Substitutions in a nanobody modelled against a bacterial MoaD/ThiS family protein

The target was a small bacterial protein of the MoaD/ThiS family, whose members typically serve as sulfur carriers. The site considered here combined a helical face with neighbouring loops, offering a mixture of nonpolar side chains, charged groups and exposed backbone.

Target sequence: MARVKVKSFSVIRDVLGSEVVEIDVNEPETVGGLFQELLRRYGQPFKEKIWDPETGQIAPFLMKLNETIIRSTSDMDYKIHNGDKVAIIFPIGGG

The binder was a nanobody of 113 residues, with the starting sequence: DVQLQASGGGSVQAGGSLRLSCVASQNISSFYSVGWYRQVPGSQRERVALIMIRSPIYAGSVEGRFTISRDNAKNSIYLQMNNLKPEDSAVYYCRAADVYEYWGQGTQVTVSS

Predicted complex (target, then binder):
Amino acid sequence: MARVKVKSFSVIRDVLGSEVVEIDVNEPETVGGLFQELLRRYGQPFKEKIWDPETGQIAPFLMKLNETIIRSTSDMDYKIHNGDKVAIIFPIGGG
Amino acid sequence: DVQLQASGGGSVQAGGSLRLSCVASQNISSFYSVGWYRQVPGSQRERVALIMIRSPIYAGSVEGRFTISRDNAKNSIYLQMNNLKPEDSAVYYCRAADVYEYWGQGTQVTVSS
């Protein structure tokens, strides 16, 4: 189990109800596991912000894992550890 | 409501192979994660292999021996298990998760030494 601080901005902040929330991530202890827990906790309103309904795929947004920039479309297997900070940065470029 | 039907378990000798299948009752191509867990009596269910978005993630004990795949056209998830060991013996459960999670009924894998 890893306890992670999630920072969010704009419309994501409205869904989470706070600029920072603490999330306990069990198995797998990865960025993907973090987002599965966020989906479980915040439900359809959260999915609607991170998912592109026309393509049926995750929207291409950035995250900051501590000091490292990572991508929603490719980096869900990055490991997380207790005390990590993840910022959700929406959107990527002129998309 | 999504129903998952797991199959493909059985008994094999150590070193053998099995392929597990899991068929979903509806389209799961947009699900956040799909994969396989396993459980032996008296233990918690443990992750074997997942695909989260496009990223496969394996338990360390099975990496290099097991391969997860999905066939969206058939609404199916597969687990190819090679070089099986007695410690791989367990009930294997498929899982598909989105906002909610759904589990299959399980299929028994028994590996004799």
């Amino acid at each position: 189990m890893a306890r992670v601080k999630v920072k969010s901005f704009s419309v994501i902040r409205d869904v989470l109800g706070s600029e920072v929330v603490e999330i306990d991530v069990n198995e797998p202890e990865t960025v993907g596991g973090l987002f599965q827990e966020l989906l479980r906790r915040y439900g359809q309103p959260f999915k609607e912000k991170i998912w592109d309904p026309e393509t049926g795929q995750i929207a291409p947004f950035l995250m900051k894992l501590n000091e490292t920039i990572i991508r929603s479309t490719s980096d869900m297997d990055y490991k997380i550890h207790n005390g990590d900070k993840v910022a959700i940065i929406f959107p990527i470029g002129g998309g | 409501d999504v129903q998952l039907q797991a199959s493909g378990g059985g008994s094999v000798q150590a070193g053998g192979s099995l392929r597990l299948s899991c068929v979903a009752s509806q389209n799961i191509s947009s699900f956040y994660s799909v994969g396989w867990y396993r459980q032996v009596p008296g233990s918690q269910r443990e992750r074997v292999a997942l695909i989260m978005i496009r990223s496969p993630i394996y338990a360390g004990s099975v990496e290099g021996r097991f391969t997860i795949s999905r066939d969206n056209a058939k609404n199916s998830i597969y687990l190819q298990m090679n070089n099986l060991k007695p410690e791989d013996s367990a009930v294997y459960y498929c899982r598909a998760a989105d906002v909610y999670e759904y589990w299959g009924q399980g299929t028994q894998v028994t590996v004799s030494s």

All structures and binding outcomes described here were computed, and none was measured. Residues were numbered sequentially along each chain, without an antibody numbering scheme. Each mutant was made from the incumbent, the best design up to that point, and compared with it. The starting design could not be placed on the target with confidence.

Y32→Q, in the binder's CDR1, scored below the starting design. The substitution traded an aromatic ring for a flexible polar amide. Neither version had a dependable binding geometry, so the decline could not be traced to a particular contact.

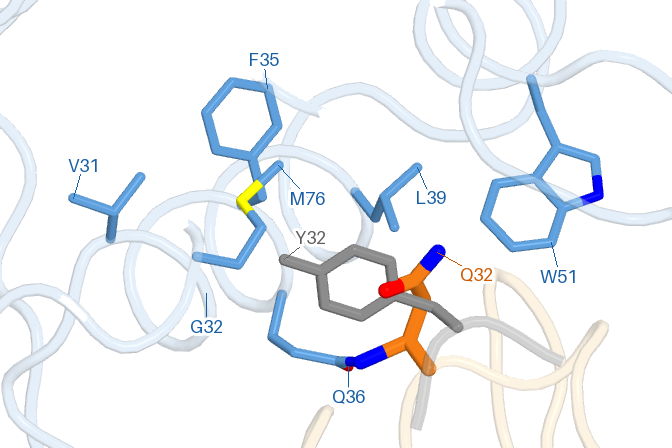
Y32→Q near target F35, Q36, L39 and M76, with the old side chain gray, the new one orange and target residues blue. The close-ups each come from a single predicted structure, whose polar contacts are dashed; the description keeps to bonds found in a majority of the models.

I57→R, in CDR2, was inferior by the score. A long, positively charged side chain replaced a branched hydrocarbon, but the complex remained too uncertain to show whether size or charge was responsible.

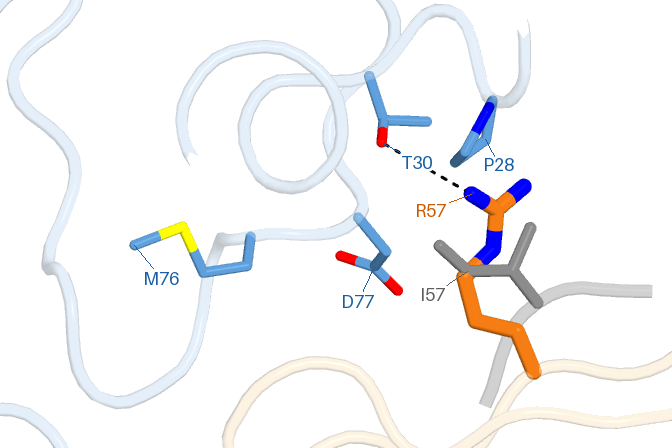
I57→R with target P28, T30, M76 and D77.

With L50→N, also in CDR2, the mutant scored below the incumbent. Asparagine branches much as leucine does but is polar. Again, no reliable contacts were available to explain the result.

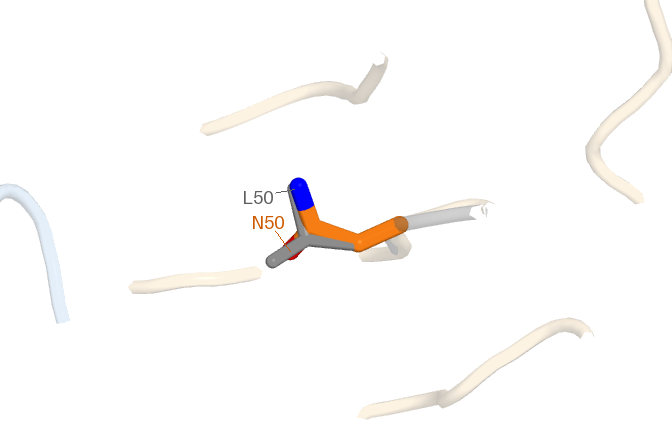
L50→N, with the old binder laid onto the new pose and no target residue near enough to draw.

S55→L gave an inferior score. It removed a hydroxyl capable of hydrogen bonding from CDR2 and added nonpolar bulk, while leaving the nanobody's placement unresolved.

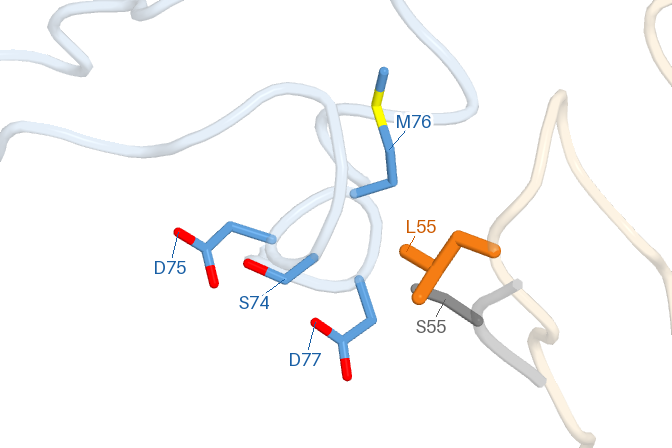
S55→L with target S74, D75, M76 and D77.

The CDR2 substitution I53→L scored below the incumbent. These residues are isomers, so the difference presumably lay in shape, although the models were too uncertain to locate any misfit.

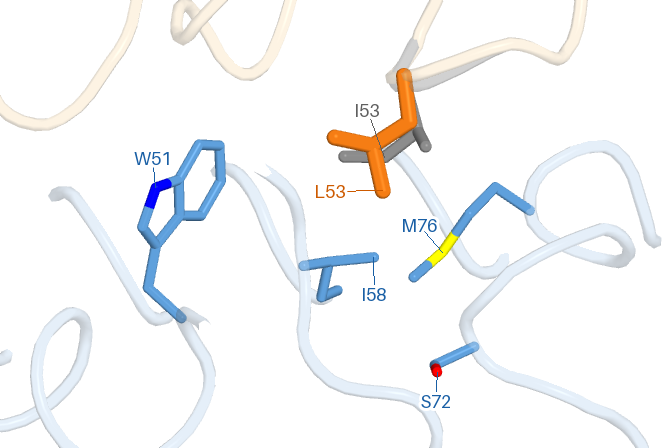
I53→L with target W51, I58, S72 and M76.

V99→I, in CDR3, scored about level with the incumbent. It added a carbon while preserving valine's branching next to the backbone. No clear binding mode emerged, and valine was retained.

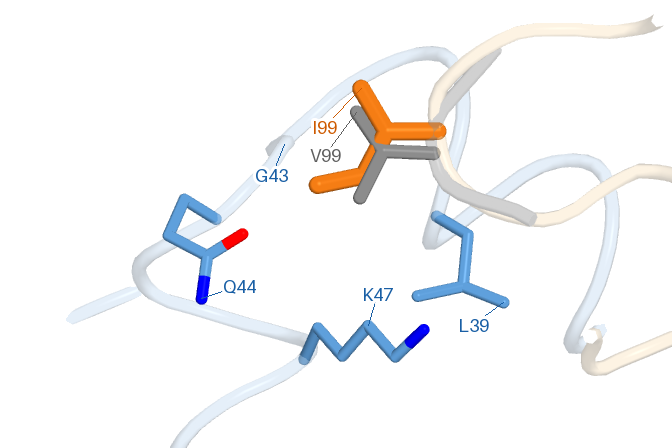
V99→I with target L39, G43, Q44 and K47.

For S30→L, in CDR1, the score was inferior. A small polar residue became a larger, oily one, with no trustworthy interface against which to interpret the change.

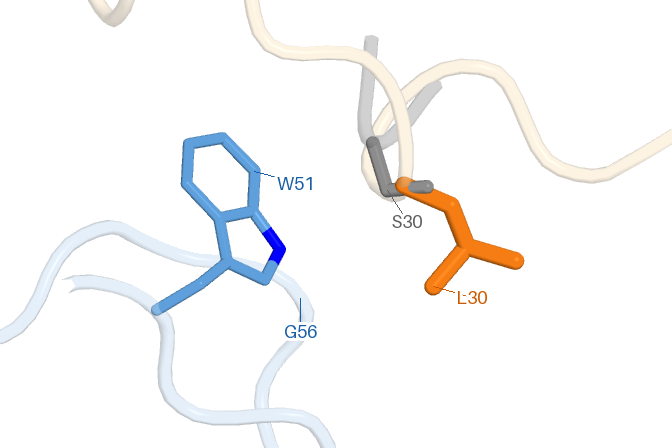
S30→L with target W51 and G56.

D98→L scored below the incumbent. The substitution took a negative charge out of CDR3, but neither model was firm enough to identify a partner for that charge. The starting design remained the incumbent.

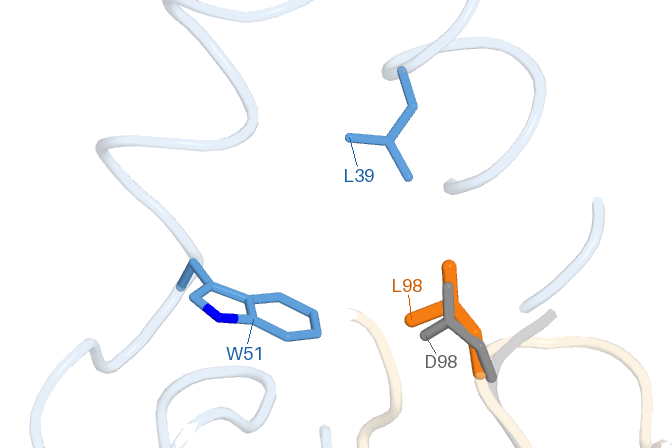
D98→L near target L39 and W51, with the old binder laid onto the new pose.

R54→T, in CDR2, was superior by the score. Where the arginine version had no settled placement, the mutant adopted a confident one, with its T54 hydrogen bonded to the backbone of target T73. A short polar side chain can reach a backbone group at close range with little loss of freedom, whereas arginine must find room for a long, charged arm. That difference may have allowed the loops to meet. The mutant became the incumbent.

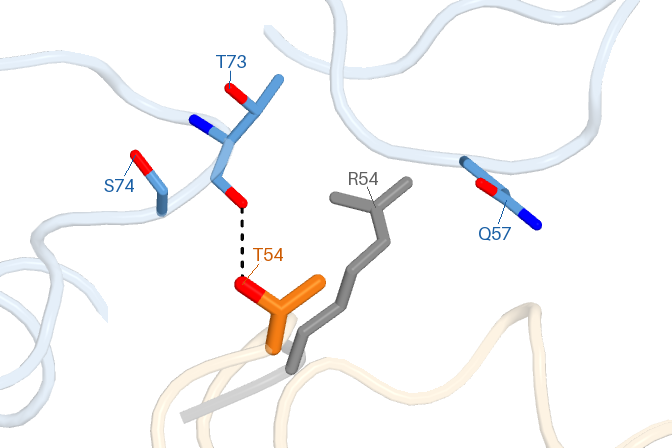
R54→T with target Q57, T73 and S74.

P56→N scored far below the new incumbent. The binder's P56, in CDR2, had only grazed target D77, yet the mutant could no longer be positioned reliably. So light a contact hardly explained the loss. Proline restricts the backbone, and it may have held the neighbouring residues in a shape suited to the target.

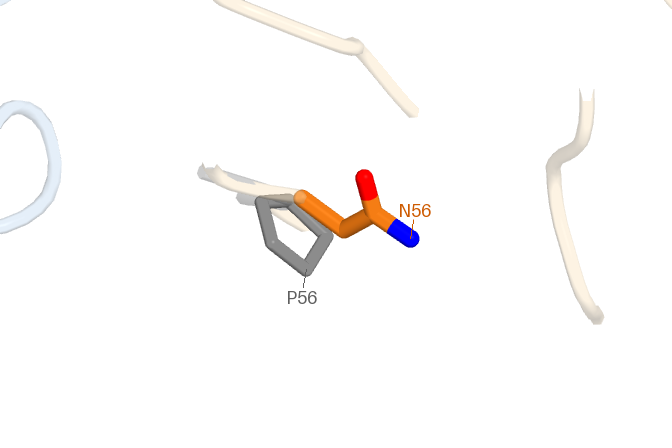
P56→N, with no target residue near enough to draw.

Y100→E, in CDR3, left the score essentially unchanged. Neither residue made a persistent contact with the target, which probably explained why so drastic a chemical change mattered so little. Tyrosine stayed.

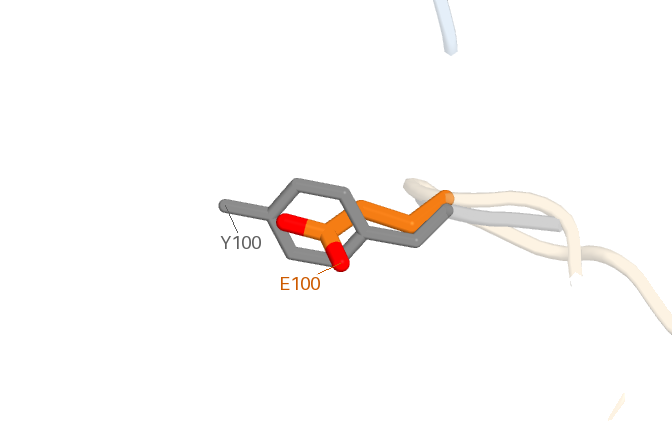
Y100→E, with no target residue within drawing distance.

The mutant I57→N scored above the incumbent. The binder's I57 had rested against target P28, T30 and D77. Asparagine kept only the contact with P28, while the binder's framework residue R47 also came to lie against that proline. A neutral amide may have suited this partly polar edge better than a hydrocarbon or the long arginine tried earlier, and may have let the framework settle closer. The substitution was carried forward alongside R54→T.

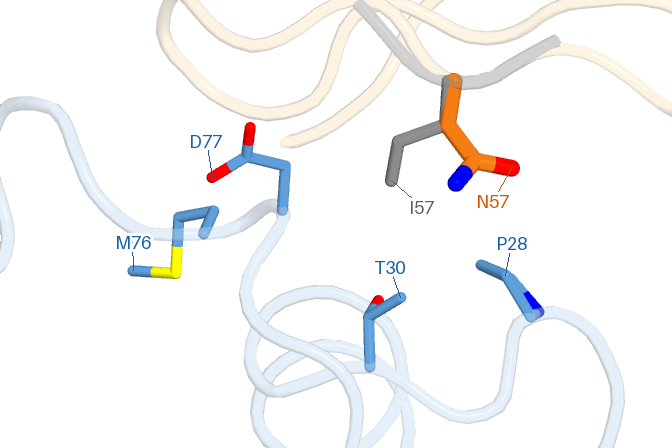
I57→N with target P28, T30, M76 and D77.

V99→M was inferior by the score. Valine in the binder's CDR3 had packed against target G43 and K47, and methionine kept those neighbours while also reaching Q44. The wider contact brought no predicted benefit. Since isoleucine had been neutral in the starting design, the position seemed to prefer a compact, branched side chain to a long, flexible one.

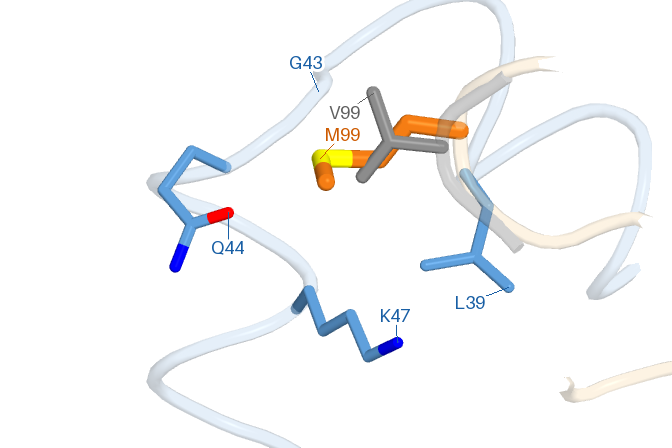
V99→M with target L39, G43, Q44 and K47.

With M52→L, in CDR2, the score fell far below the incumbent's. The binder's methionine had lain against target P28 and G32, and the leucine mutant had no dependable placement. Glycine lacks a side chain and allows a close approach to the helix. Slender, unbranched methionine could plausibly use that space in a way that forked leucine could not.

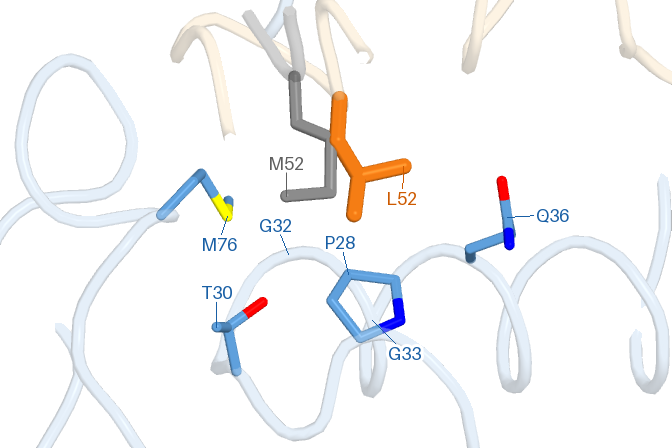
M52→L with target P28, T30, G32, G33, Q36 and M76.

V99→F scored far below the incumbent. The valine's packing on target G43 and K47 gave way to an uncertain complex. A rigid ring was probably too large for this spot, an inference consistent with the earlier methionine and isoleucine results.

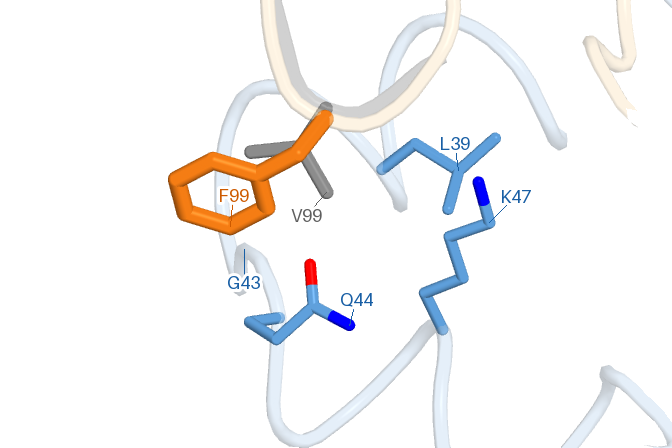
V99→F near target L39, G43, Q44 and K47, with the mutant laid onto the earlier design's pose.

T54→N was about equal to the incumbent by the score. Both binder residues formed a hydrogen bond to the backbone of target T73. The position therefore appeared to need a short polar group, with either a hydroxyl or an amide serving. Threonine was kept.

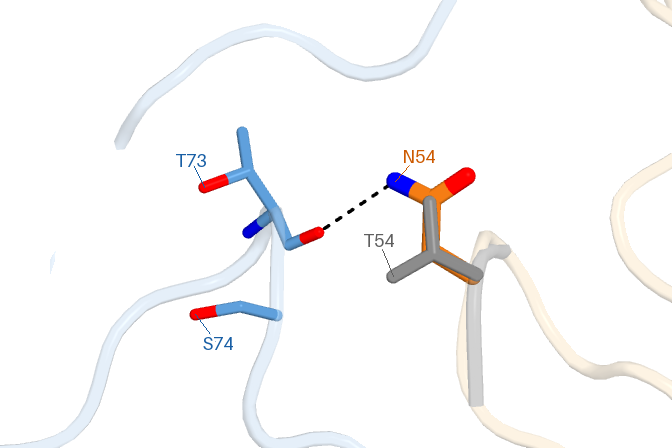
T54→N with target T73 and S74.

S33→A, in CDR1, proved far inferior by the score. The binder's serine had made only marginal contact with target Q36, but without its hydroxyl the model lost its well-defined arrangement. The contacts did not account for an effect of this size. The hydroxyl may have supported the nanobody's own loop structure.

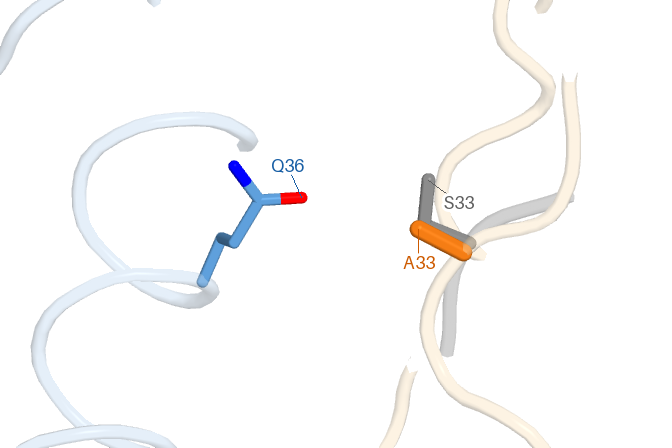
S33→A with target Q36.

Y32→F scored far above the incumbent. The binder's tyrosine had packed against target G32, F35, Q36, L39, W51 and M76 and formed a hydrogen bond to the backbone of G32. Phenylalanine gave up that bond and the W51 contact but kept the rest, and the binder's M52 gained packing against target M76. In this largely nonpolar patch, the hydroxyl may have cost more to bury than its bond repaid, or held the ring in a less favourable position. The earlier decline with glutamine also fitted a preference for a nonpolar ring. This mutant became the incumbent.

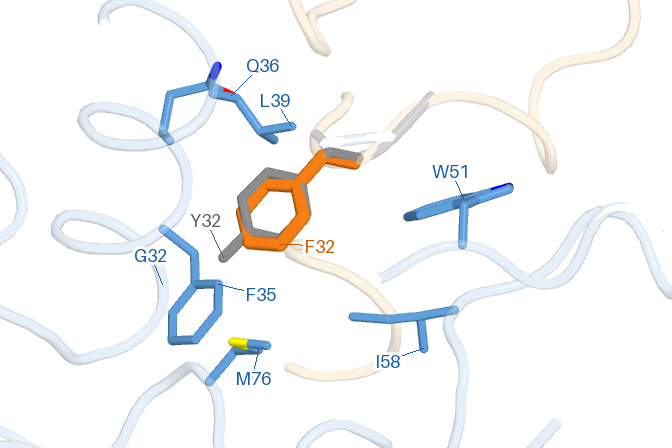
Y32→F with target G32, F35, Q36, L39, W51, I58 and M76.

N57→S scored below the incumbent. In the design carrying F32, the binder's N57 packed against target P28 and D77 and also formed a hydrogen bond to D77. Serine held no lasting contact, and the packing of binder M52 on target M76 disappeared too. Polarity alone was evidently insufficient, and serine was probably too short to span the gap. Asparagine was retained.

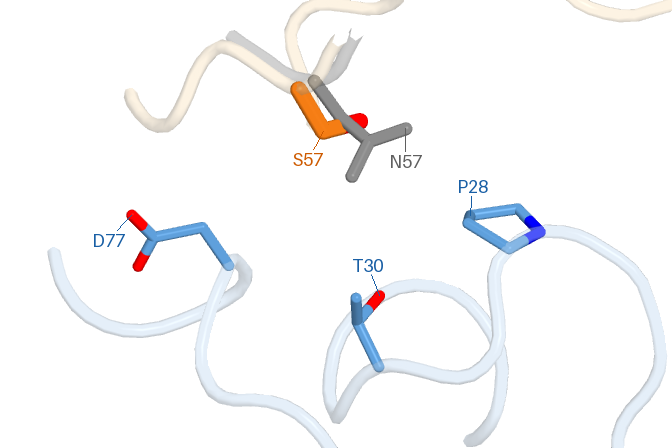
N57→S with target P28, T30 and D77.

The best design overall was Y32→F/R54→T/I57→N, which scored far above the starting nanobody and had a confidently predicted interface.

Final sequence: DVQLQASGGGSVQAGGSLRLSCVASQNISSFFSVGWYRQVPGSQRERVALIMITSPNYAGSVEGRFTISRDNAKNSIYLQMNNLKPEDSAVYYCRAADVYEYWGQGTQVTVSS

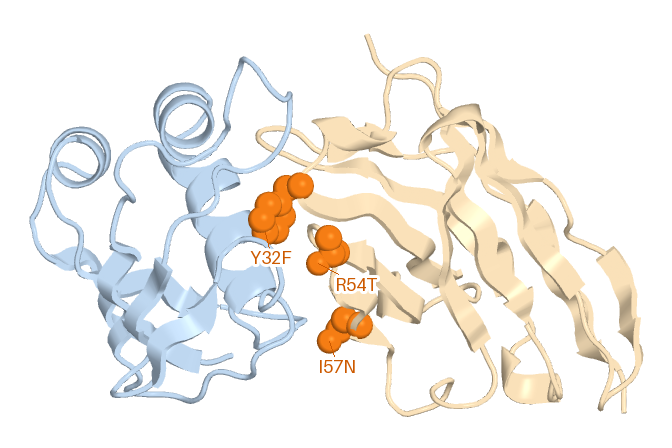
The final complex, with the target pale blue, the binder pale orange and the side chains that differ from the start shown as orange spheres.

On this target, the predictions favoured a nonpolar centre with close-fitting polar contacts around it. The binder's F32 supplied an aromatic ring without a hydroxyl to the patch formed by target G32, F35, Q36, L39 and M76. Beside it, unbranched M52 lay against target P28, G32 and M76, while binder I53 packed on target W51, I58, T73 and M76, and binder L50 on target P28.

Along the target loop from T73 to D77, the models favoured short polar side chains. Threonine or asparagine at binder position 54 bonded to the T73 backbone, binder S55 to the backbone of S74 and M76, and binder N57 to D77. Opposite charges flanked the site, with salt bridges from binder R47 to target E27 and from binder D98 to target K47, although R47 itself was never varied. The backbones of binder S30 and D98 added hydrogen bonds to target K47 and Q36, respectively, and compact V99 rested on target G43.

The predictions argued against long or bulky side chains at binder position 99, arginine at 54 or 57, serine at 57 and leucine at 52. Leucine at 30, 53, 55 or 98 and asparagine at 50 were also disfavoured, though only in models of uncertain geometry. Finally, they favoured keeping the binder's S33 and P56, which scarcely met the target but whose replacement carried a large predicted cost.